# A nanobody against the strands of an OsmC-like protein

Our starting design is a nanobody of 113 residues, modelled with its three CDR loops lying against a set of β-strands on its target, an OsmC-like protein, and reaching the helical residues beside them.

Here is the target: MSVSKAYLKQVKGLTFVGKTDSNHWVTIDGPEDFFGSNAAIRPKELLLLSLAGCTASDVVAILQKKRVKVDNFEMNVTAEMTETHPKIYSSIDLEFVVYGKDIKDKDVERAIQLSEEIYCGVTAMLKSTVKIKTSYRIVEPEE

And here is the starting nanobody: QVQLVESGGGLVQPGRSLRLSCAASGYKFRYTRMAWYRQAPGKQRELVASINYRLDTDYADSVKGRFTISRDNGKNTVYLQMNSLKPEDTAVYYCNVGVGEYWGQGTQVTVSS

Every structure and every effect on binding here is computed, with nothing measured. Residues are numbered sequentially along each chain, without an antibody numbering scheme.

Let's walk across the interface. In the binder's CDR1, Y27 lies against target R137 and V139 and hydrogen bonds to the backbone of I138. Binder Y31 rests on target D105 and Y136, pairing backbones with the latter, while binder T32 meets target R137 and binder R33 forms a salt bridge with target D93.

In CDR2, binder Y53 covers target S135 and Y136, and binder R54 pairs with target E116. The binder's D56 and D58 gather around target K133, and its N52 and T57 hydrogen bond to target T134 and K131, respectively. In CDR3, binder V99 sits on target N76, V77, T78 and E95, and binder E101 pairs with target R137. From the framework, binder L47 touches target E80.

Each trial makes one or more substitutions in the binder and compares the result with the running best, which for now is this design.

## Along the face of the strands

Trial 1 is R33K, and it comes out far behind in the prediction. The arginine lies against target D93 and forms a salt bridge with it, whereas with lysine the binder cannot be placed reliably at all. Both side chains are positive, so charge alone seems insufficient. Arginine's longer reach and its flat guanidinium group, well shaped to meet a carboxylate, may be what matters.

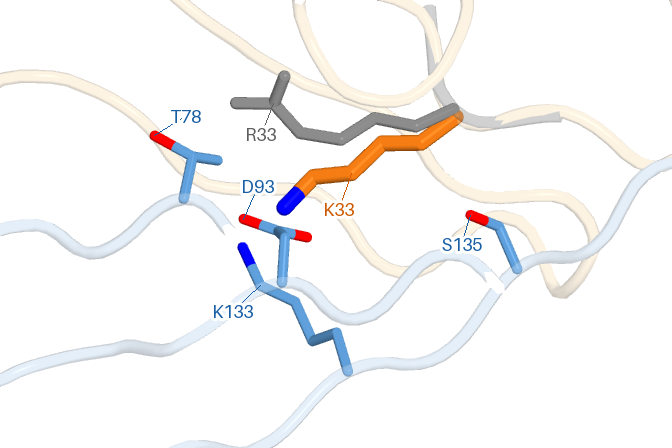
R33K laid onto the earlier design's pose, with the old side chain in gray, the new one in orange, and target T78, D93, K133 and S135 in blue. Dashes in these pictures mark polar contacts in a single prediction; the text follows the consensus of the predictions, so the two can differ.

Trial 2, Y53F+G98R, is strongly disfavored by the calculation. Beforehand, binder Y53 rests on target S135 and Y136, and binder G98 only grazes target E95. Afterward there is no trustworthy pose to inspect. One substitution removes a hydroxyl, and the other puts a long, charged side chain where there was none, but this trial cannot separate their effects.

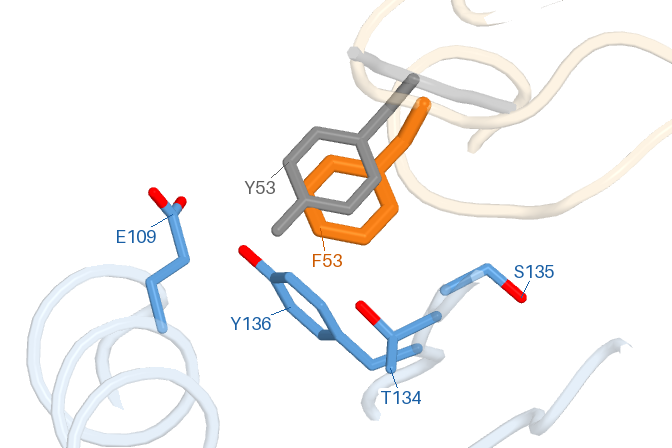
Y53F overlaid on the earlier design's pose, beside target E109, T134, S135 and Y136.

With Y102W, in trial 3, the modelled interface improves. The tyrosine in CDR3 hardly reaches target R137, while the tryptophan lies against it. A broad indole ring is a good partner for an arginine side chain, and that added contact is the likely source of the gain. We carry W102 forward in the running best.

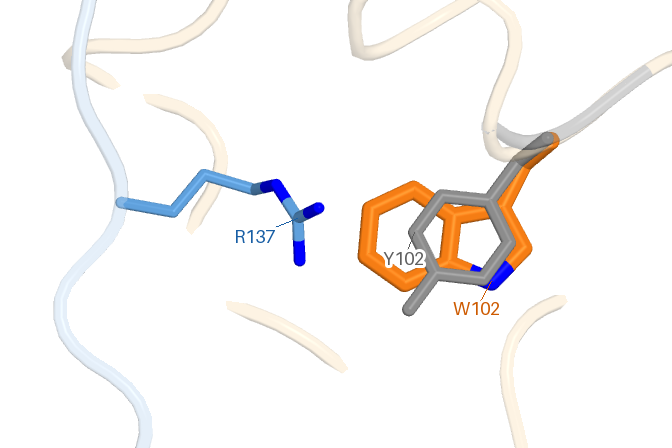
Y102W next to target R137.

Trial 4 makes Y53Q, and predicted binding is weaker. Glutamine still touches target S135 and Y136, but contacts shift elsewhere. Binder Y27 loses its hydrogen bond to target I138, binder Y31 its backbone pairing with target Y136, and binder T32 its contact with target R137. New salt bridges, from binder R30 to target D105 and from binder D58 to target K131, do not make up the difference. Perhaps the aromatic ring helps seat the neighboring CDR1.

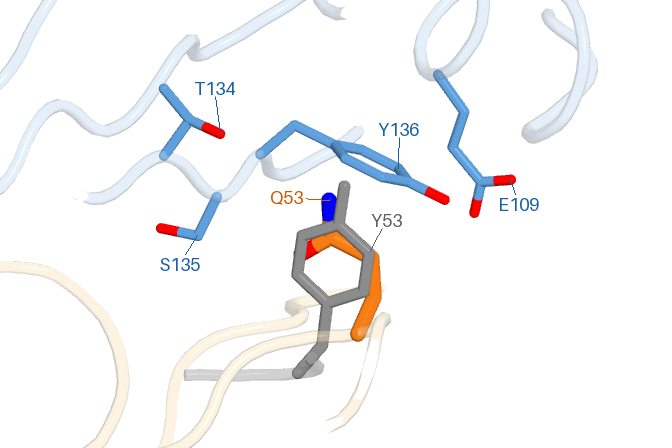
Y53Q with target E109, T134, S135 and Y136.

D58E, our fifth trial, gives a predicted loss. The aspartate in CDR2 hydrogen bonds to target S91 and forms a salt bridge with target K133. Glutamate has the same charge, yet it only brushes those residues and target K131. Its extra methylene apparently carries the carboxylate out of position.

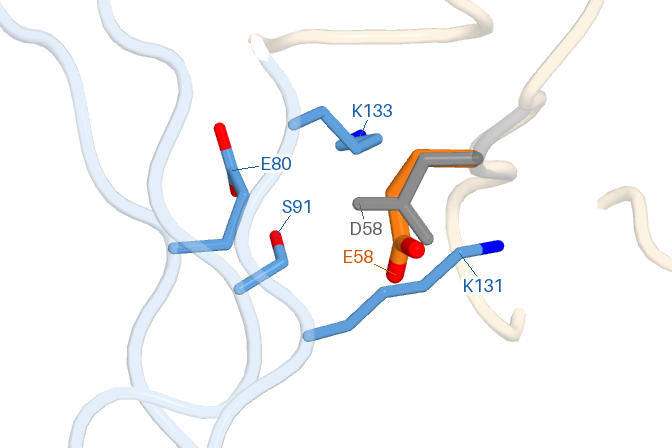
D58E among target E80, S91, K131 and K133.

Trial 6 combines D56E+V99I and comes out ahead in the prediction. At binder position 56, glutamate leans on target K133 just as aspartate does. At position 99, isoleucine keeps the valine's contacts with target N76, V77, T78 and E95, including the backbone hydrogen bond to E95, and extends to target D93. Binder D61 also ends up near target E83, a potentially unfavorable meeting of like charges.

Fuller packing by isoleucine is a plausible explanation for the gain, although neither substitution is tested alone. Both join W102 in the running best.

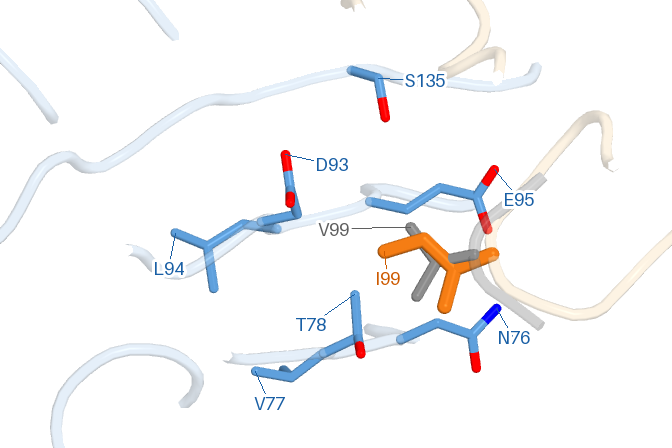
V99I against target N76, V77, T78, D93, L94, E95 and S135.

In trial 7, R33P, the modelled interface deteriorates sharply. Proline cannot replace the arginine's salt bridge to target D93, and the calculation finds no convincing arrangement of the complex. Proline also restricts the backbone and lacks an amide hydrogen, so it may disturb the end of CDR1 as well.

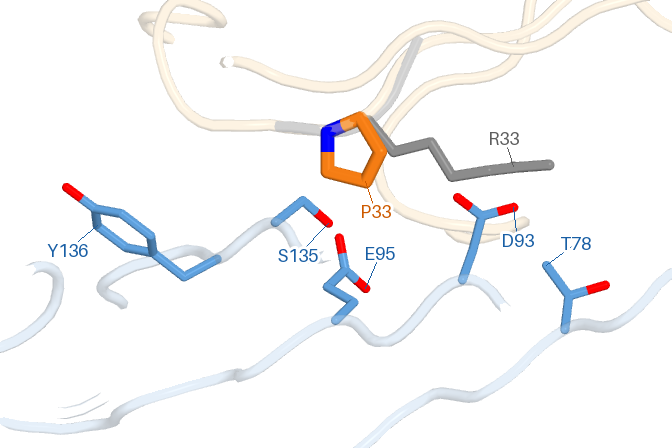
R33P placed on the earlier design's pose, with target T78, D93, E95, S135 and Y136.

Trial 8 is S50R, and the predicted loss is large. The small serine in CDR2 sits at the fringe of target D93 and K133. With arginine, the binder's placement becomes too uncertain for us to read contacts. We can only suppose that a long, positive side chain crowds this spot or is repelled by the target's lysine.

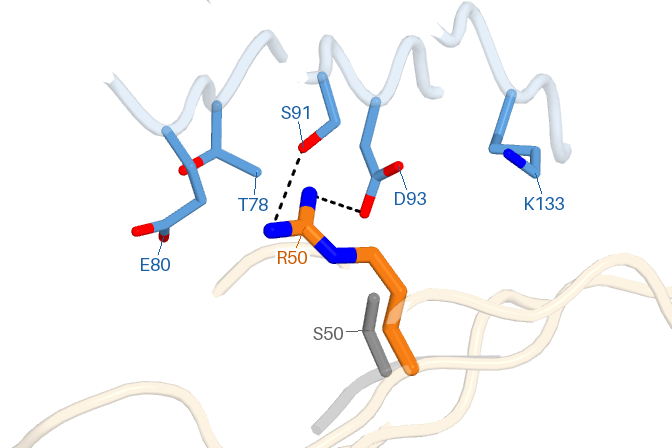
S50R near target T78, E80, S91, D93 and K133.

## Where strand meets helix

For trial 9 we have Y53N+R54H, which is disfavored by the calculation. The asparagine hydrogen bonds to target E109 but gives up the tyrosine's contact with target S135 and Y136. The histidine only skims target E109, and the arginine's salt bridge to target E116 is gone. Binder D61 is no longer close to target E83, but any relief from that seems to be outweighed. Either substitution, or both, could be responsible.

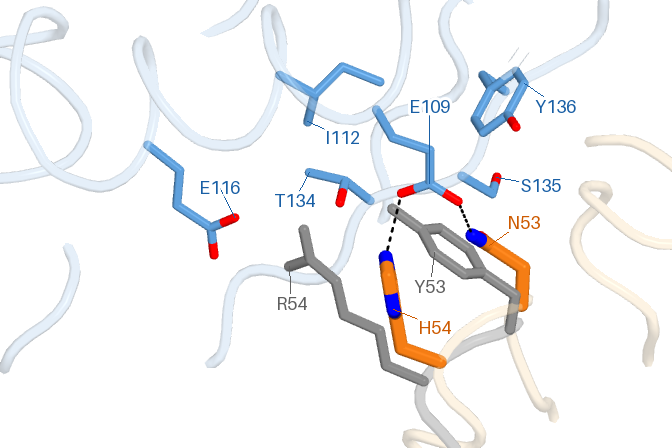
Y53N+R54H with target E109, I112, E116, T134, S135 and Y136.

Trial 10 makes Y31K, and predicted binding is stronger. The tyrosine rests on target D105 and Y136. Lysine lets go of D105, keeps both the contact and the backbone hydrogen bond with Y136, and adds a salt bridge to target E109. The close approach of binder D61 to target E83 also disappears.

Lysine probably suits this spot because its hydrocarbon stem can lie along the target's tyrosine while its charged tip reaches an acid on the helix. K31 joins E56, I99 and W102 in the running best.

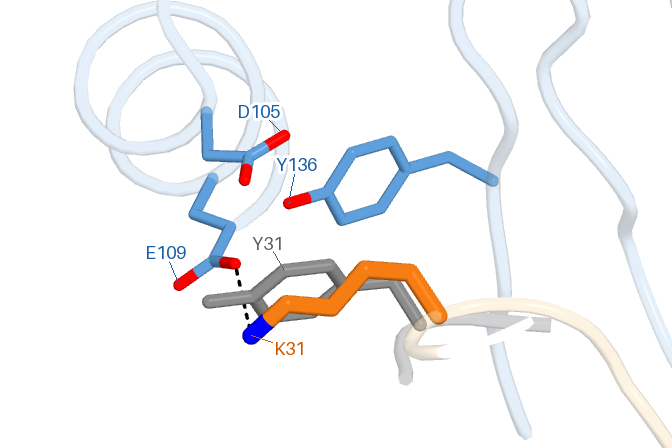
Y31K beside target D105, E109 and Y136.

## Around target D93 and the strand from K133 to R137

S50D, in trial 11, leaves the prediction essentially level. Where serine makes little contact, aspartate forms a salt bridge with target K133, but it also sits close to the negative charge of target D93. Attraction and repulsion may roughly cancel. The running best keeps its serine.

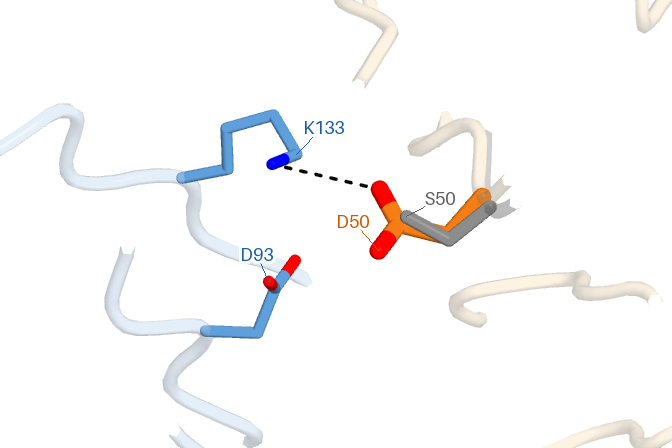
S50D with target D93 and K133.

Trial 12, T32Q, brings no clear predicted gain or loss. Glutamine lies against target R137, as threonine does. Nearby, binder E101 gains a hydrogen bond to target N76, but loses its close packing with target R137 and approaches the like charge of target E95. This looks like an even trade, and T32 stays.

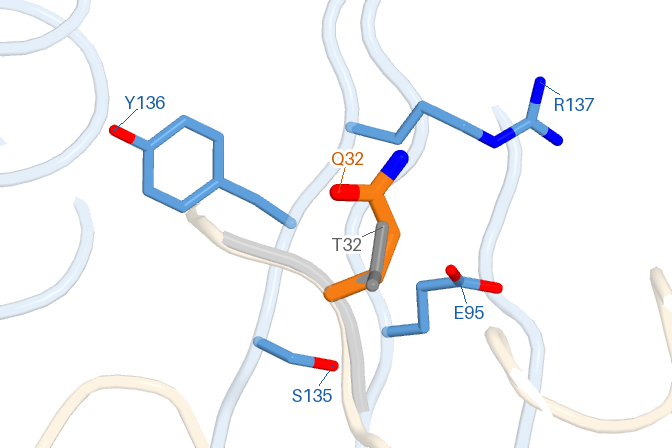
T32Q alongside target E95, S135, Y136 and R137.

Trial 13 is Y53F on its own, and the calculation rates it about the same as the running best. Phenylalanine preserves the contact with target S135 and Y136 and also touches target E109. Set beside the glutamine result, this suggests that the ring matters more than the hydroxyl. It also points toward G98R as the trouble in trial 2, although the surrounding design has changed since then. We keep Y53.

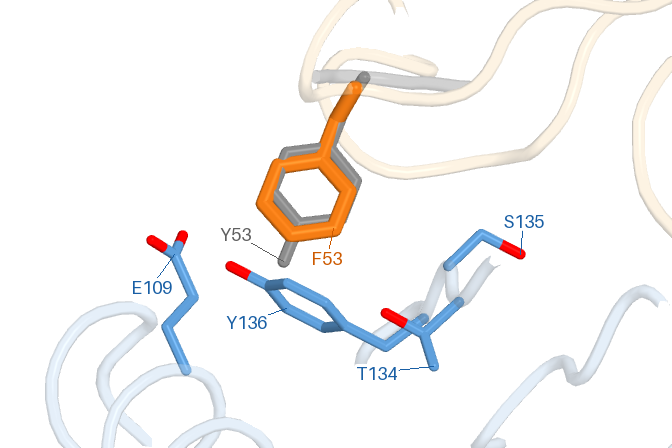
Y53F with target E109, T134, S135 and Y136.

In trial 14, S50F+G98A comes out behind in the prediction. Both positions go from marginal to closer contact, the phenylalanine with target D93 and K133 and the alanine with target R137. Binder R33 gains contact with target S135, binder D58 with target K133, and binder R54 hydrogen bonds to target T134.

However, binder K31 loses both its packing and its backbone hydrogen bond with target Y136, and binder T32 leaves target R137. The added bulk may lever CDR1 off the strand, though we cannot say which substitution does it. Neither is kept.

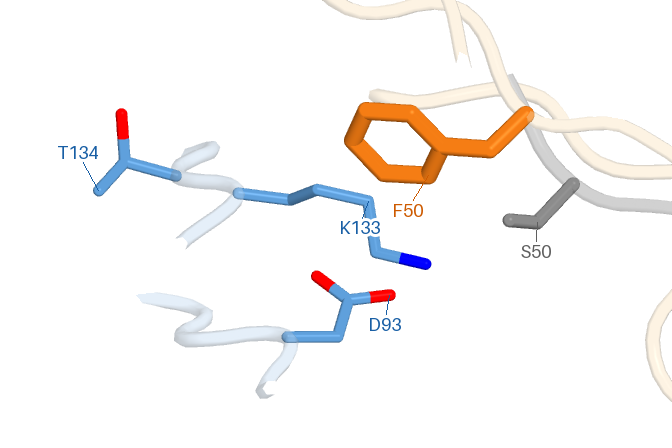
S50F next to target D93, K133 and T134.

Trial 15 makes R33K again, now in the current running best, and predicted binding is much weaker. The arginine is still paired with target D93 in this design, and replacing it once more leaves no dependable pose. The substitutions gathered along the way do not appear to relax the need for arginine.

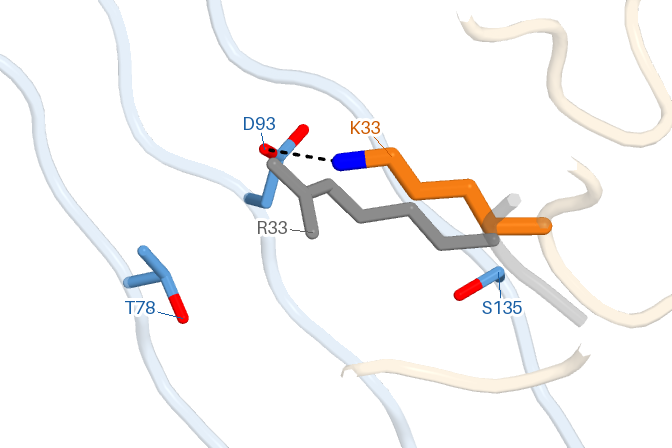
R33K with target T78, D93 and S135.

## The interface as a whole

The best design overall is the one from trial 10, carrying Y31K+D56E+V99I+Y102W. It comes out far ahead of the starting design in the prediction, and its interface is modelled with moderate confidence.

Here is its sequence: QVQLVESGGGLVQPGRSLRLSCAASGYKFRKTRMAWYRQAPGKQRELVASINYRLETDYADSVKGRFTISRDNGKNTVYLQMNSLKPEDTAVYYCNVGIGEWWGQGTQVTVSS

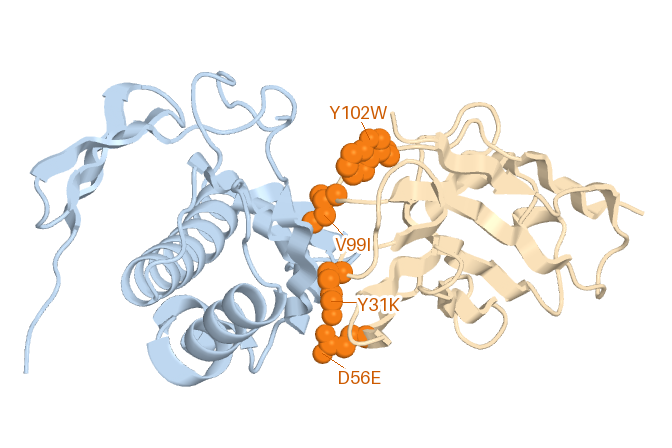
The whole final complex, with the target in pale blue, the binder in pale orange, and the side chains that differ from the start as orange spheres.

So what does this target want from a binder? Most clearly, the predictions favor arginine at binder position 33, facing target D93, where neither lysine nor proline can stand in. They favor an aromatic ring at position 53 over target S135 and Y136, a tryptophan at 102 against target R137, and a lysine at 31 that reaches target E109. At binder position 58 they prefer the shorter acid, aspartate, which hydrogen bonds to target S91.

Isoleucine at binder position 99, spanning the target strands around T78 and E95, and glutamate at 56, against target K133, are favored as a pair. Binder R54 looks worth keeping for its salt bridge to target E116, though it is never changed alone.

As for what to avoid, the predictions disfavor the variants with a bulky residue at binder position 50 or anything larger than glycine at 98, with the caution that most of that evidence comes from paired substitutions. They also disfavor both variants seen to lose the backbone hydrogen bond between binder position 31 and target Y136, even though new contacts form elsewhere. What they favor is added contact that leaves CDR1 seated on its strand.